# Refining a nanobody against an Hpt domain-containing protein

The target, from a Burkholderiales Hpt domain-containing protein: MPSSIELDAGQLARLRALDRDGRLLGRLATAFEHLLEGQQPRLAAARAEPPDRAALREAMHMLKSATRELGALHLAARCERLEQQDEGLDLHAELASFDTELAALRAALKRMTP

The starting nanobody: QVQLVESGGGSVQAGGSLRLSCAASGSFGFNLLEGWFRQAPGKEREGVAALSAGFGLIYYADSVKGRFTVSLDNAKNTVYLQMNSLKPEDTALYYCAAFKLRFSRGKLKPEALYWGQGTQVTVSA

The predicted pose of the binder on its target:
């Protein structure tokens, strides 16, 4: 790894100086919640009987990119699987795990903001 | 590995303009933030402007709002800083940076912070 990517106390202090009052991180958290709100009708349709699989694909496509950018790689991979919906995917189990992981990410994002 | 190379620095008189460029090359994953920092002699490095293209967010330090514009050209993997109405107080070494987060075990942590070598901007009275 190049030395320019080390995560030392000095590098963290410089990043926090850019966002001292939390305006940038707070806007990121708000933007993510807004994205989620926009997907709620699709996520609700995905849980109906029968599930609306097209709505699920659209919601997961949108969420995959945002979760990757936040470095939530496990959740992003789950979004990918839920988007692809390959034969044999346990949709109920994947959605339950998605809900749990999403809640954890949302909580972590709120804790990053003052 | 990400390599960041700044260009476009130089000397101008107060009121002038400069456009800085930051070309990114190498393995380039998903960045939360891309932006510009500066360090004047005897001062700590400070954030100037940043953007998160995936979240549609742009941030400016109060001291540069209305004078500086940050933008991204995805096709060229290049971040720009247009600097107008320059003041002697803007004199500094300007660095391009790319920042990544990692979410693991319920925590969001910085994963990487890449820096360029810096380009000098000098604004004379």
């Amino acid at each position: 790894m190049p030395s320019s990517i080390e995560l030392d106390a000095g590098q963290l202090a410089r990043l926090r100086a850019l966002d001292r009052d939390g305006r940038l991180l707070g806007r990121l958290a708000t933007a993510f919640e807004h994205l989620l709100e926009g997907q709620q009708p699709r996520l609700a349709a995905a849980r109906a009987e029968p599930p609306d699989r097209a709505a699920l694909r659209e919601a997961m496509h949108m969420l995959k990119s945002a979760t990757r950018e936040l470095g939530a790689l496990h959740l992003a991979a789950r979004c990918e699987r839920l988007e692809q919906q390959d034969e044999g995917l346990d949709l109920h189990a994947e959605l339950a795990s998605f809900d749990t992981e999403l809640a954890a990410l949302r909580a972590a994002l709120k804790r990053m903001t003052p | 590995q990400v390599q960041l190379v700044e260009s476009g620095g130089g000397s101008v008189q107060a009121g002038g303009s400069l456009r800085l460029s930051c070309a990114a090359s190498g393995s380039f994953g998903f960045n939360l933030l891309e932006g510009w920092f500066r360090q004047a002699p005897g001062k700590e490095r400070e954030g100037v402007a940043a953007l998160s293209a995936g979240f549609g967010l742009i941030y400016y330090a109060d001291s540069v709002k209305g004078r500086f514009t940050v933008s991204l050209d995805n096709a060229k993997n290049t971040v720009y800083l247009q600097m107008n109405s320059l003041k002697p107080e803007d004199t500094a070494l300007y660095y391009c940076a790319a920042f990544k987060l990692r979410f693991s075990r319920g925590k969001l942590k910085p994963e990487a912070l890449y820096w360029g070598q810096g380009t000098q901007v000098t604004v004379s009275a």

The site was a largely helical, leucine-rich surface bordered by arginines and target Glu69. The binder met it with all three CDR loops and part of its framework.

All structures were modeled, so every effect on binding should be read as a prediction, not a measurement. Each step edited the reference, meaning the best binder up to that point. Residues are numbered sequentially along each chain, without an antibody scheme.

## Step 1

The binder bearing p.Leu33Val, p.Tyr59Gly, p.Phe103Ala and p.Tyr114Ile was predicted to underperform the reference by far, and could not be placed reliably. In the reference, CDR3 Phe103 lay against target Ala72, Ala104, Leu105 and Ala108, CDR2 Tyr59 covered target Leu18 and Leu24, and CDR1 Leu33 also met that Leu24. Shrinking them together probably removed too much hydrophobic surface.

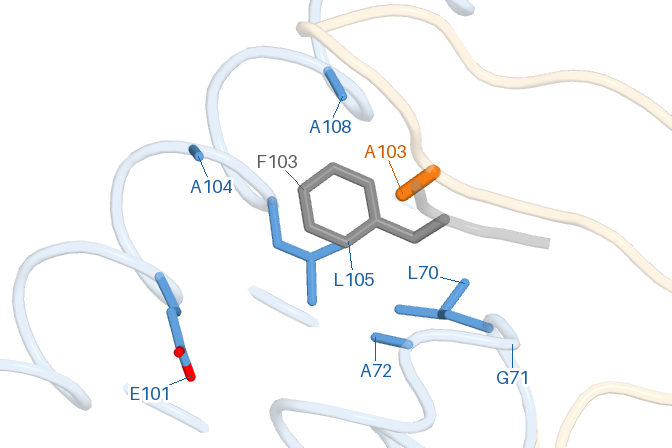
The p.Phe103Ala edit, overlaid on the reference pose, with the old side chain gray, the new one orange and target residues, including Ala72 and Leu105, blue. In every panel, a dashed line is a polar contact in that particular model; the discussion ignores those that don't recur across predictions.

## Step 2

The binder was changed by p.Phe30Thr and p.Leu101Tyr. What followed for predicted binding was severe impairment, with no dependable pose. CDR1 Phe30 had rested on target Arg68 and Glu69, and CDR3 Leu101 on target Leu70. A bulkier, more polar tyrosine may have suited that leucine poorly, though neither edit was tested alone.

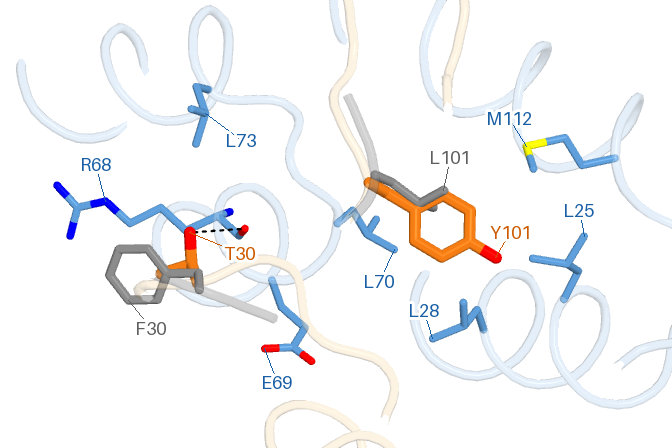
The p.Leu101Tyr and p.Phe30Thr edits with target Arg68, Glu69 and Leu70.

## Step 3

On this prediction, p.Leu33Tyr, p.Phe103Tyr, p.Lys107Arg and p.Leu113Val would make binding much weaker. No trustworthy complex emerged. Binder Leu33 and Phe103 had occupied nonpolar surroundings, where added bulk and hydroxyl groups may have been hard to accommodate. Binder Leu113 had leaned on target Gln11, while Lys107 of CDR3 was peripheral.

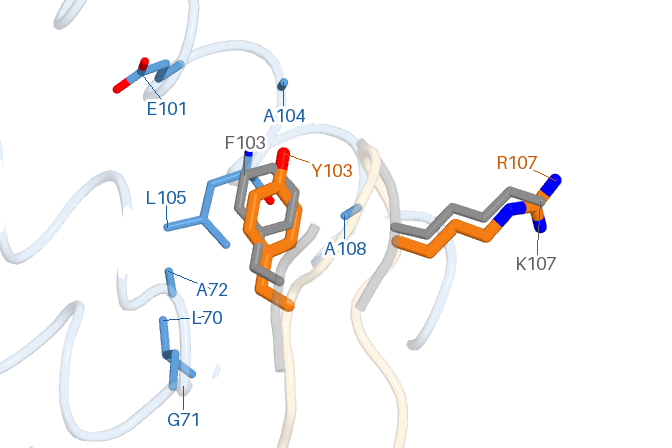
The p.Phe103Tyr and p.Lys107Arg edits with target Ala72, Ala104, Leu105 and Ala108.

## Step 4

The variant with p.Ile58Thr, p.Pro110Val, p.Glu111Lys and p.Leu113Ile showed essentially no change in computed affinity, and was not kept. The pose shifted. CDR3 Val110 exchanged target Leu12 for Leu15, binder Ile113 lost hold of target Gln11, and binder residue 58 lost its backbone hydrogen bond to target Arg27. A new backbone bond between framework Gly47 and target Ala17 may have helped compensate.

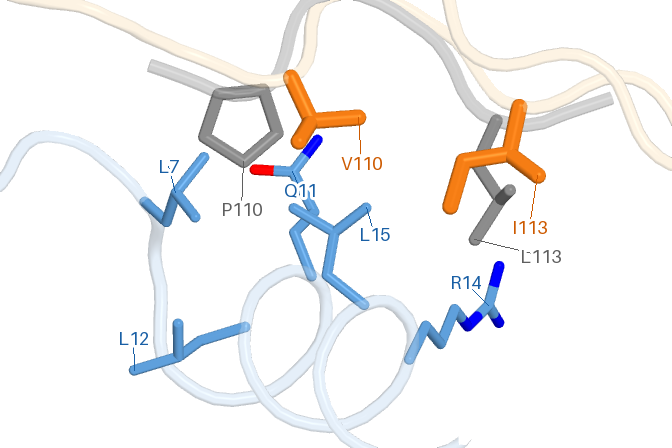
The p.Pro110Val and p.Leu113Ile edits with target Leu7, Gln11, Leu12 and Leu15.

## Step 5

The binder bearing p.Phe30Trp, p.Gly54Ser, p.Tyr59Leu and p.Pro110Lys underperformed the reference in the model. In a shifted pose, binder Lys110 formed a salt bridge with target Asp19, and binder Ser54 hydrogen-bonded to target Glu69. These gains apparently did not repay the losses, which included the proline's contact with target Leu7 and Leu12 and the tyrosine's hydrogen bond to the target Leu18 backbone.

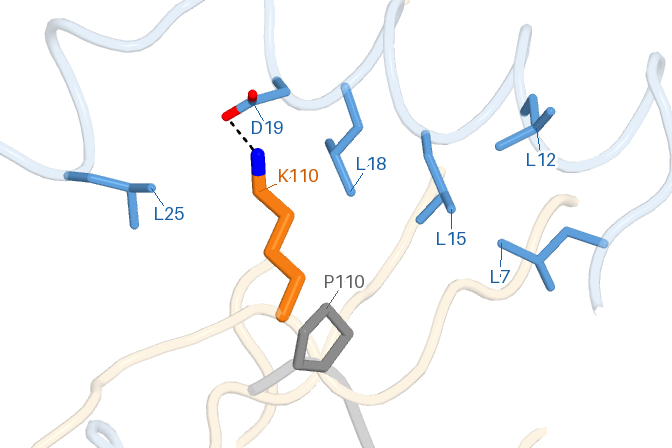
The p.Pro110Lys edit with target Leu7, Leu12 and Asp19.

## Step 6

The binder received p.Phe30Asp, p.Leu32Tyr, p.Tyr59Leu and p.Phe99Asn. A large impairment of predicted binding followed, leaving no credible pose to inspect. Binder Leu32, Tyr59 and Phe99 had all rested on target leucines. A polar asparagine facing target Leu15 was one plausible cost among several.

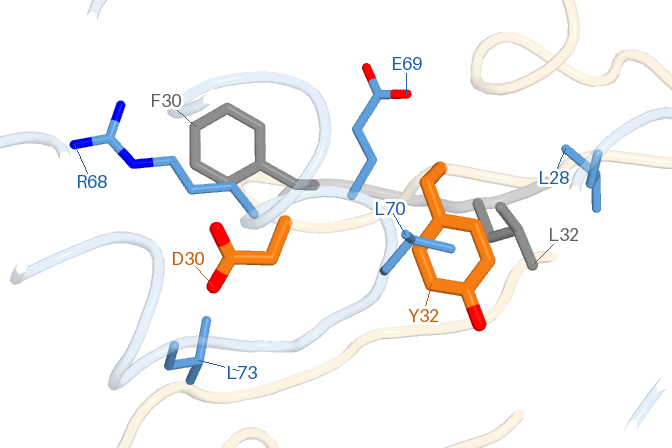
The p.Leu32Tyr and p.Phe30Asp edits, overlaid on the reference pose, with target Leu28, Arg68 and Glu69.

## Step 7

As modeled, p.Phe99Tyr and p.Ala112Met would make binding weaker. CDR3 Tyr99 retained target Leu15 and reached Leu18, while the methionine found no lasting partner. Elsewhere, binder Leu32 left target Leu28 and binder Pro110 left target Leu12, although CDR2 gained contacts. This mixed picture did not clearly explain the decline.

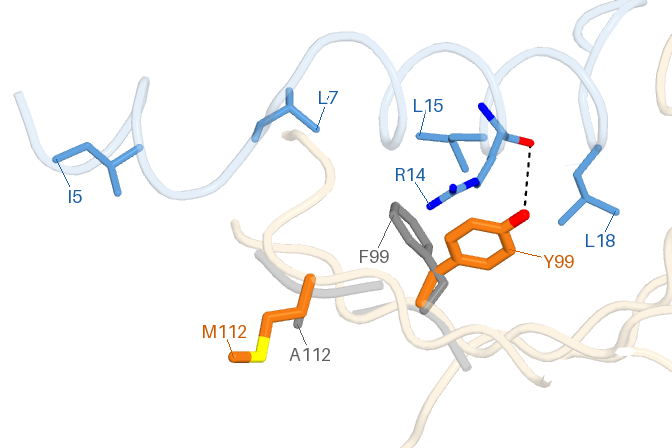
The p.Phe99Tyr and p.Ala112Met edits with target Leu7, Leu15 and Leu18.

## Step 8

The variant with p.Phe55Leu and p.Leu108Ile showed a gain in predicted affinity and became the reference. CDR2 Leu55 stayed against target Phe32, Ala66 and Leu70, giving up the ring's contacts with target Leu28 and Glu69. CDR3 Ile108 kept target Leu105, Leu109 and Met112 but released Leu70 and Ala108. Binder Leu33 moved from target Leu24 to Leu28, and binder Asn31 met target Arg68. Hydrophobic fit may have mattered more than reach, but neither edit could be credited separately.

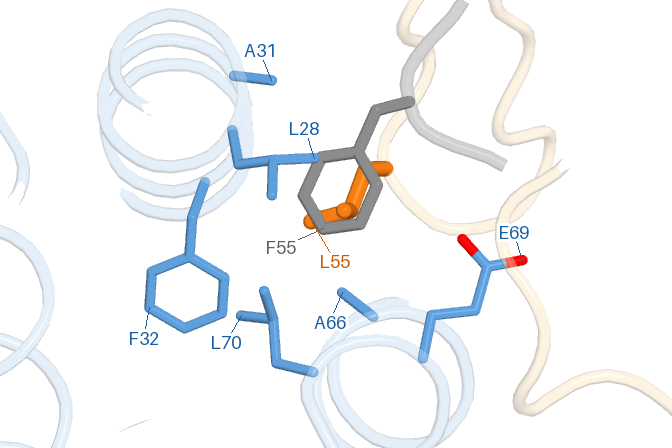
The p.Phe55Leu edit with target Leu28, Phe32, Ala66 and Leu70.

## Step 9

The binder bearing p.Phe30Tyr, p.Gly54Thr and p.Leu101Ala was predicted to underperform the new reference. The hydroxyls of binder Tyr30 and Thr54 bonded to target Arg68 and Glu69, respectively, but binder Ala101 scarcely reached target Leu70. Surface hydrogen bonds compete with water, and may have been worth less than the lost leucine contact.

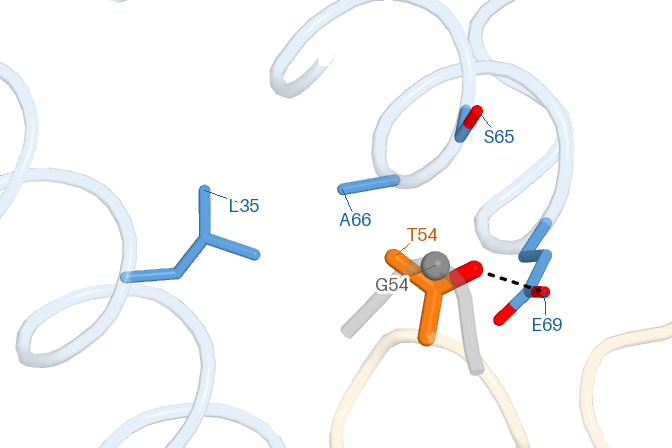
The p.Gly54Thr edit with target Ser65, Ala66 and Glu69.

## Step 10

The binder was changed by p.Asn31Trp, p.Leu57Trp, p.Leu101Lys and p.Arg102Leu. Predicted binding was sharply impaired, and the pose became uncertain. Binder Asn31 had adjoined target Arg68, and CDR2 Leu57 had lain across target Arg27 and Leu28. Tryptophans may have crowded those places, while the lysine risked burying a charge beside target Leu70.

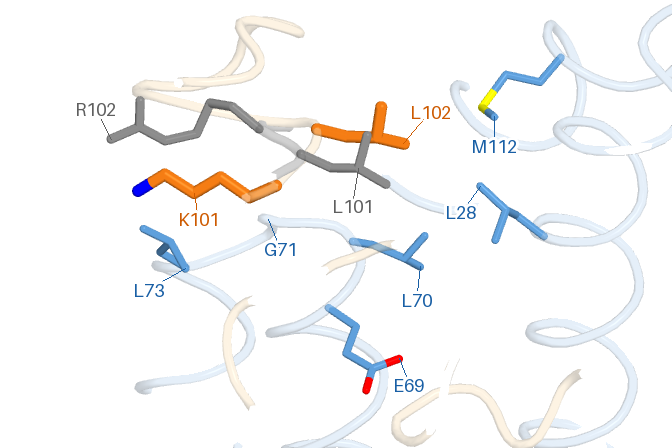
The p.Arg102Leu and p.Leu101Lys edits, overlaid on the reference pose, with target Leu70, Gly71 and Leu73.

## Step 11

On this prediction, p.Gly106Trp and p.Leu113Phe would weaken binding. CDR3 Trp106 preserved the backbone hydrogen bond to target Arg111 and added contact with target Ala104. Binder residue 113, however, traded target Leu7 and Leu15 for Gln11 and Arg14. Those polar neighbors may have suited a hydrophobic side chain less, or the loop may have needed glycine's flexibility.

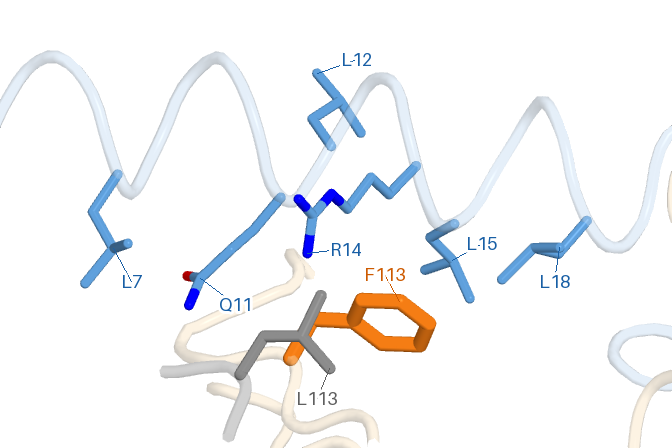
The p.Leu113Phe edit with target Leu7, Gln11, Arg14 and Leu15.

## Step 12

Modeled against the target, the variant with p.Phe30Asp and p.Ala53Arg had about the same affinity, so the reference stayed. Both original residues had only grazed target Glu69. Now binder Asp30 formed a salt bridge with target Arg68, and the backbone of binder Arg53 bonded to target Glu69. The cost of stripping water from these groups may have canceled their attraction.

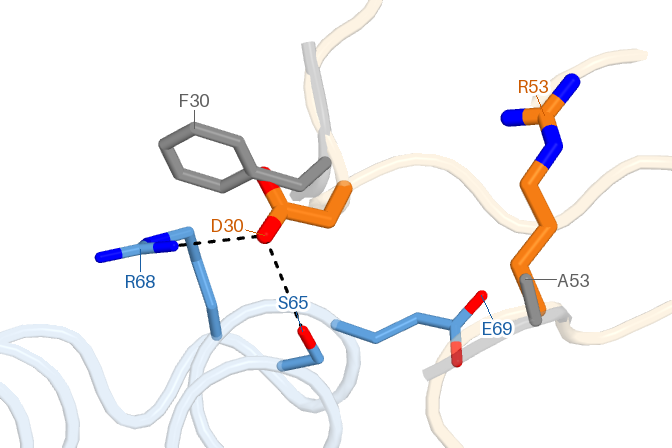
The p.Phe30Asp and p.Ala53Arg edits with target Ser65, Arg68 and Glu69.

## Step 13

The binder bearing p.Leu33Arg, p.Ala53Val, p.Tyr59Thr and p.Lys107Glu fell short of the reference in predicted binding. CDR1 Arg33 kept target Leu28 and added a salt bridge to target Glu69, while CDR2 Thr59 kept target Arg27 but lost Leu24. The other edits remained marginal to the interface. Uncovering one leucine and placing a charge beside another could have outweighed the bridge.

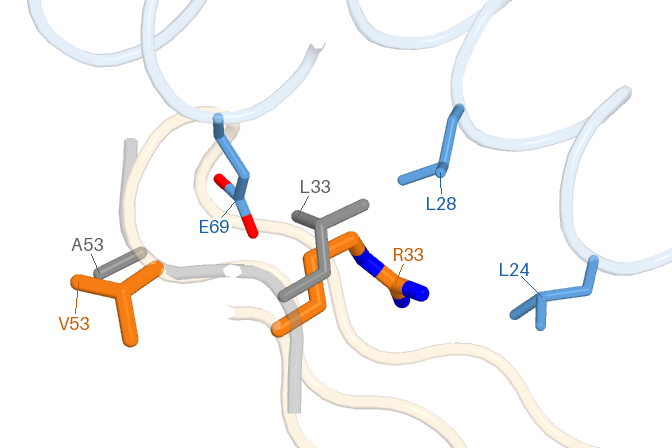
The p.Leu33Arg and p.Ala53Val edits with target Leu24, Leu28 and Glu69.

## Step 14

The binder received p.Ser52Ala, p.Phe99Ile and p.Lys100Arg. Enhanced binding was predicted, and this variant became the reference. CDR2 lost the serine's hydrogen bond to target Glu69, but the backbone of binder Ala53 gained one. CDR3 Ile99 met target Leu15 as the phenylalanine had, and binder residue 100 had no stable target partner before or after. The loops may have settled more comfortably, though the contacts offered no clear cause.

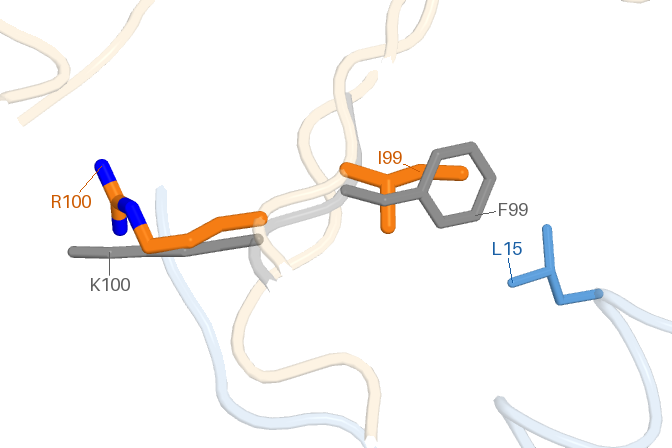
The p.Phe99Ile and p.Lys100Arg edits with target Leu15.

## Step 15

As modeled, p.Leu33Ile, p.Pro110Val, p.Ala112Glu and p.Leu113Ile would make binding stronger, and all were carried forward. CDR1 Ile33 held target Leu28 and let go of Glu69, while binder Leu57 gained contact with that leucine. In CDR3, Val110 kept target Leu15 but not Leu7 or Leu12, and binder residue 113 moved from target Leu7 to Gln11 and Leu15. Binder Ile99 withdrew from target Leu15, and binder Glu112 merely brushed target Gln11.

The branched side chains may have fitted the target leucines better. Yet the same edits at 110 and 113 had appeared in the neutral step 4, suggesting that the accompanying changes mattered.

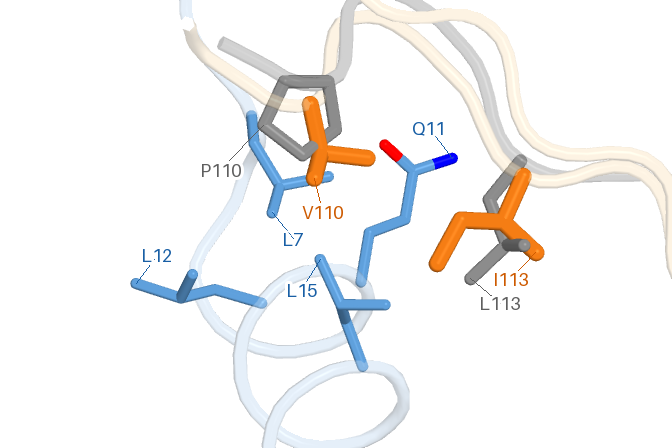
The p.Leu113Ile and p.Pro110Val edits with target Leu7, Gln11, Leu12 and Leu15.

## Step 16

The variant with p.Gly54Ala and p.Arg102Leu showed no appreciable change in computed affinity and was set aside. CDR2 Ala54 kept the backbone bond to target Glu69 and nestled against it and target Ser65, apparently to little effect. Binder residue 102 only skimmed target Leu70 and Gly71 with either side chain.

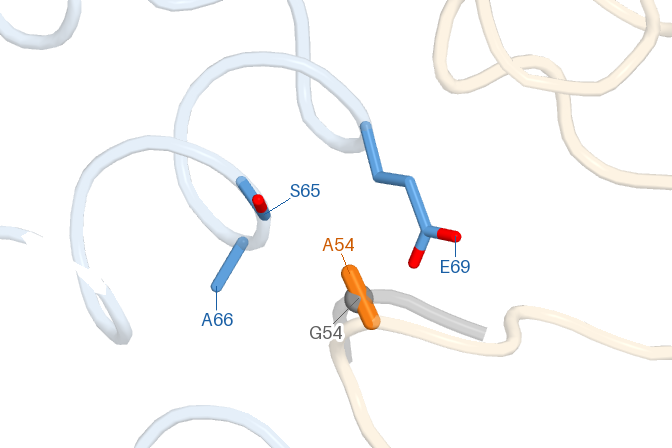
The p.Gly54Ala edit with target Ser65, Ala66 and Glu69.

## Step 17

The binder bearing p.Leu55Pro, p.Leu57Ser, p.Arg102Asp and p.Arg105Glu was predicted to underperform the reference greatly, and no convincing pose was found. Binder Leu55 had sat against target Phe32, Ala66 and Leu70 while bonding through its backbone to target Glu69. Proline lacks an amide hydrogen and could have disrupted this arrangement, while serine offered little to cover target Leu28. The replaced arginines had made little or no target contact.

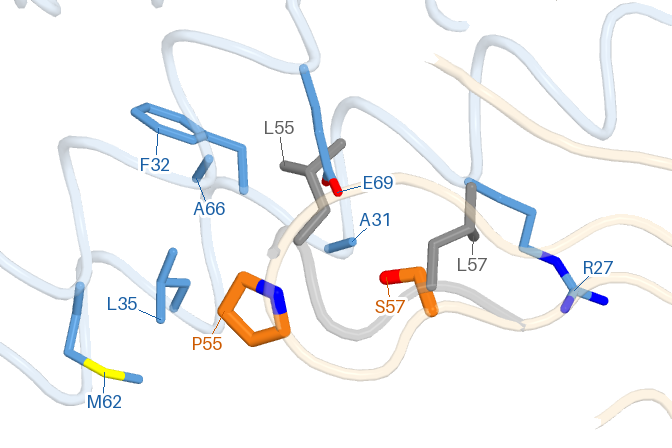
The p.Leu55Pro and p.Leu57Ser edits, overlaid on the reference pose, with target Arg27, Phe32, Ala66 and Glu69.

## What the predictions favored

The best design came from step 15, retained the edits of steps 8 and 14, and was predicted to bind far better than the start, with a confidently modeled interface.

Its sequence: QVQLVESGGGSVQAGGSLRLSCAASGSFGFNLIEGWFRQAPGKEREGVAALAAGLGLIYYADSVKGRFTVSLDNAKNTVYLQMNSLKPEDTALYYCAAIRLRFSRGKIKVEEIYWGQGTQVTVSA

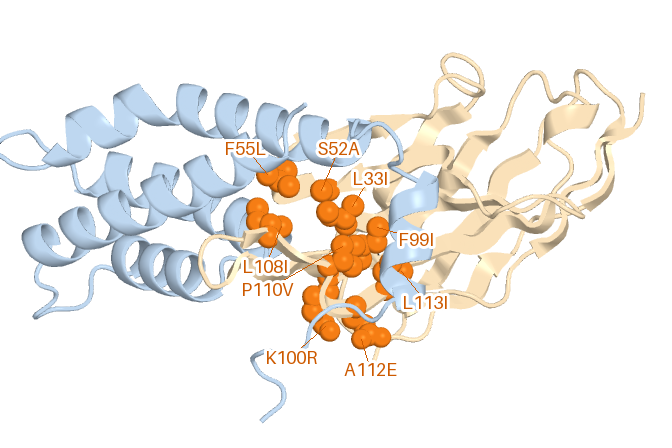
The final complex, with the target pale blue, the binder pale orange and side chains that differ from the start as orange spheres.

The predictions favored medium-sized aliphatic side chains on this target's hydrophobic surface. Binder Leu55 met target Phe32, Ala66 and Leu70; binder Ile108 met target Leu105, Leu109 and Met112; binder Ile33 and Leu57 covered target Leu28; binder Leu101 covered target Leu70; and binder Val110 and Ile113 shared target Leu15. Aromatic rings persisted at binder Tyr59, over target Leu24 and Arg27, and binder Phe103, beside target Ala104 and Leu105.

Backbone hydrogen bonds joined binder residues 53 to 55 to target Glu69, binder Phe103 to target Gly71, and binder Gly106 to target Arg111. Framework Glu44 and Asp62 paired with target Arg20 and Arg23, respectively.

Every variant that replaced binder Leu57, Tyr59, Leu101 or Phe103 fared worse, although always alongside other edits. The predictions therefore favored keeping those residues, keeping charge and excess bulk away from the target's leucines, and avoiding the trade of hydrophobic contact for a new salt bridge or side-chain hydrogen bond.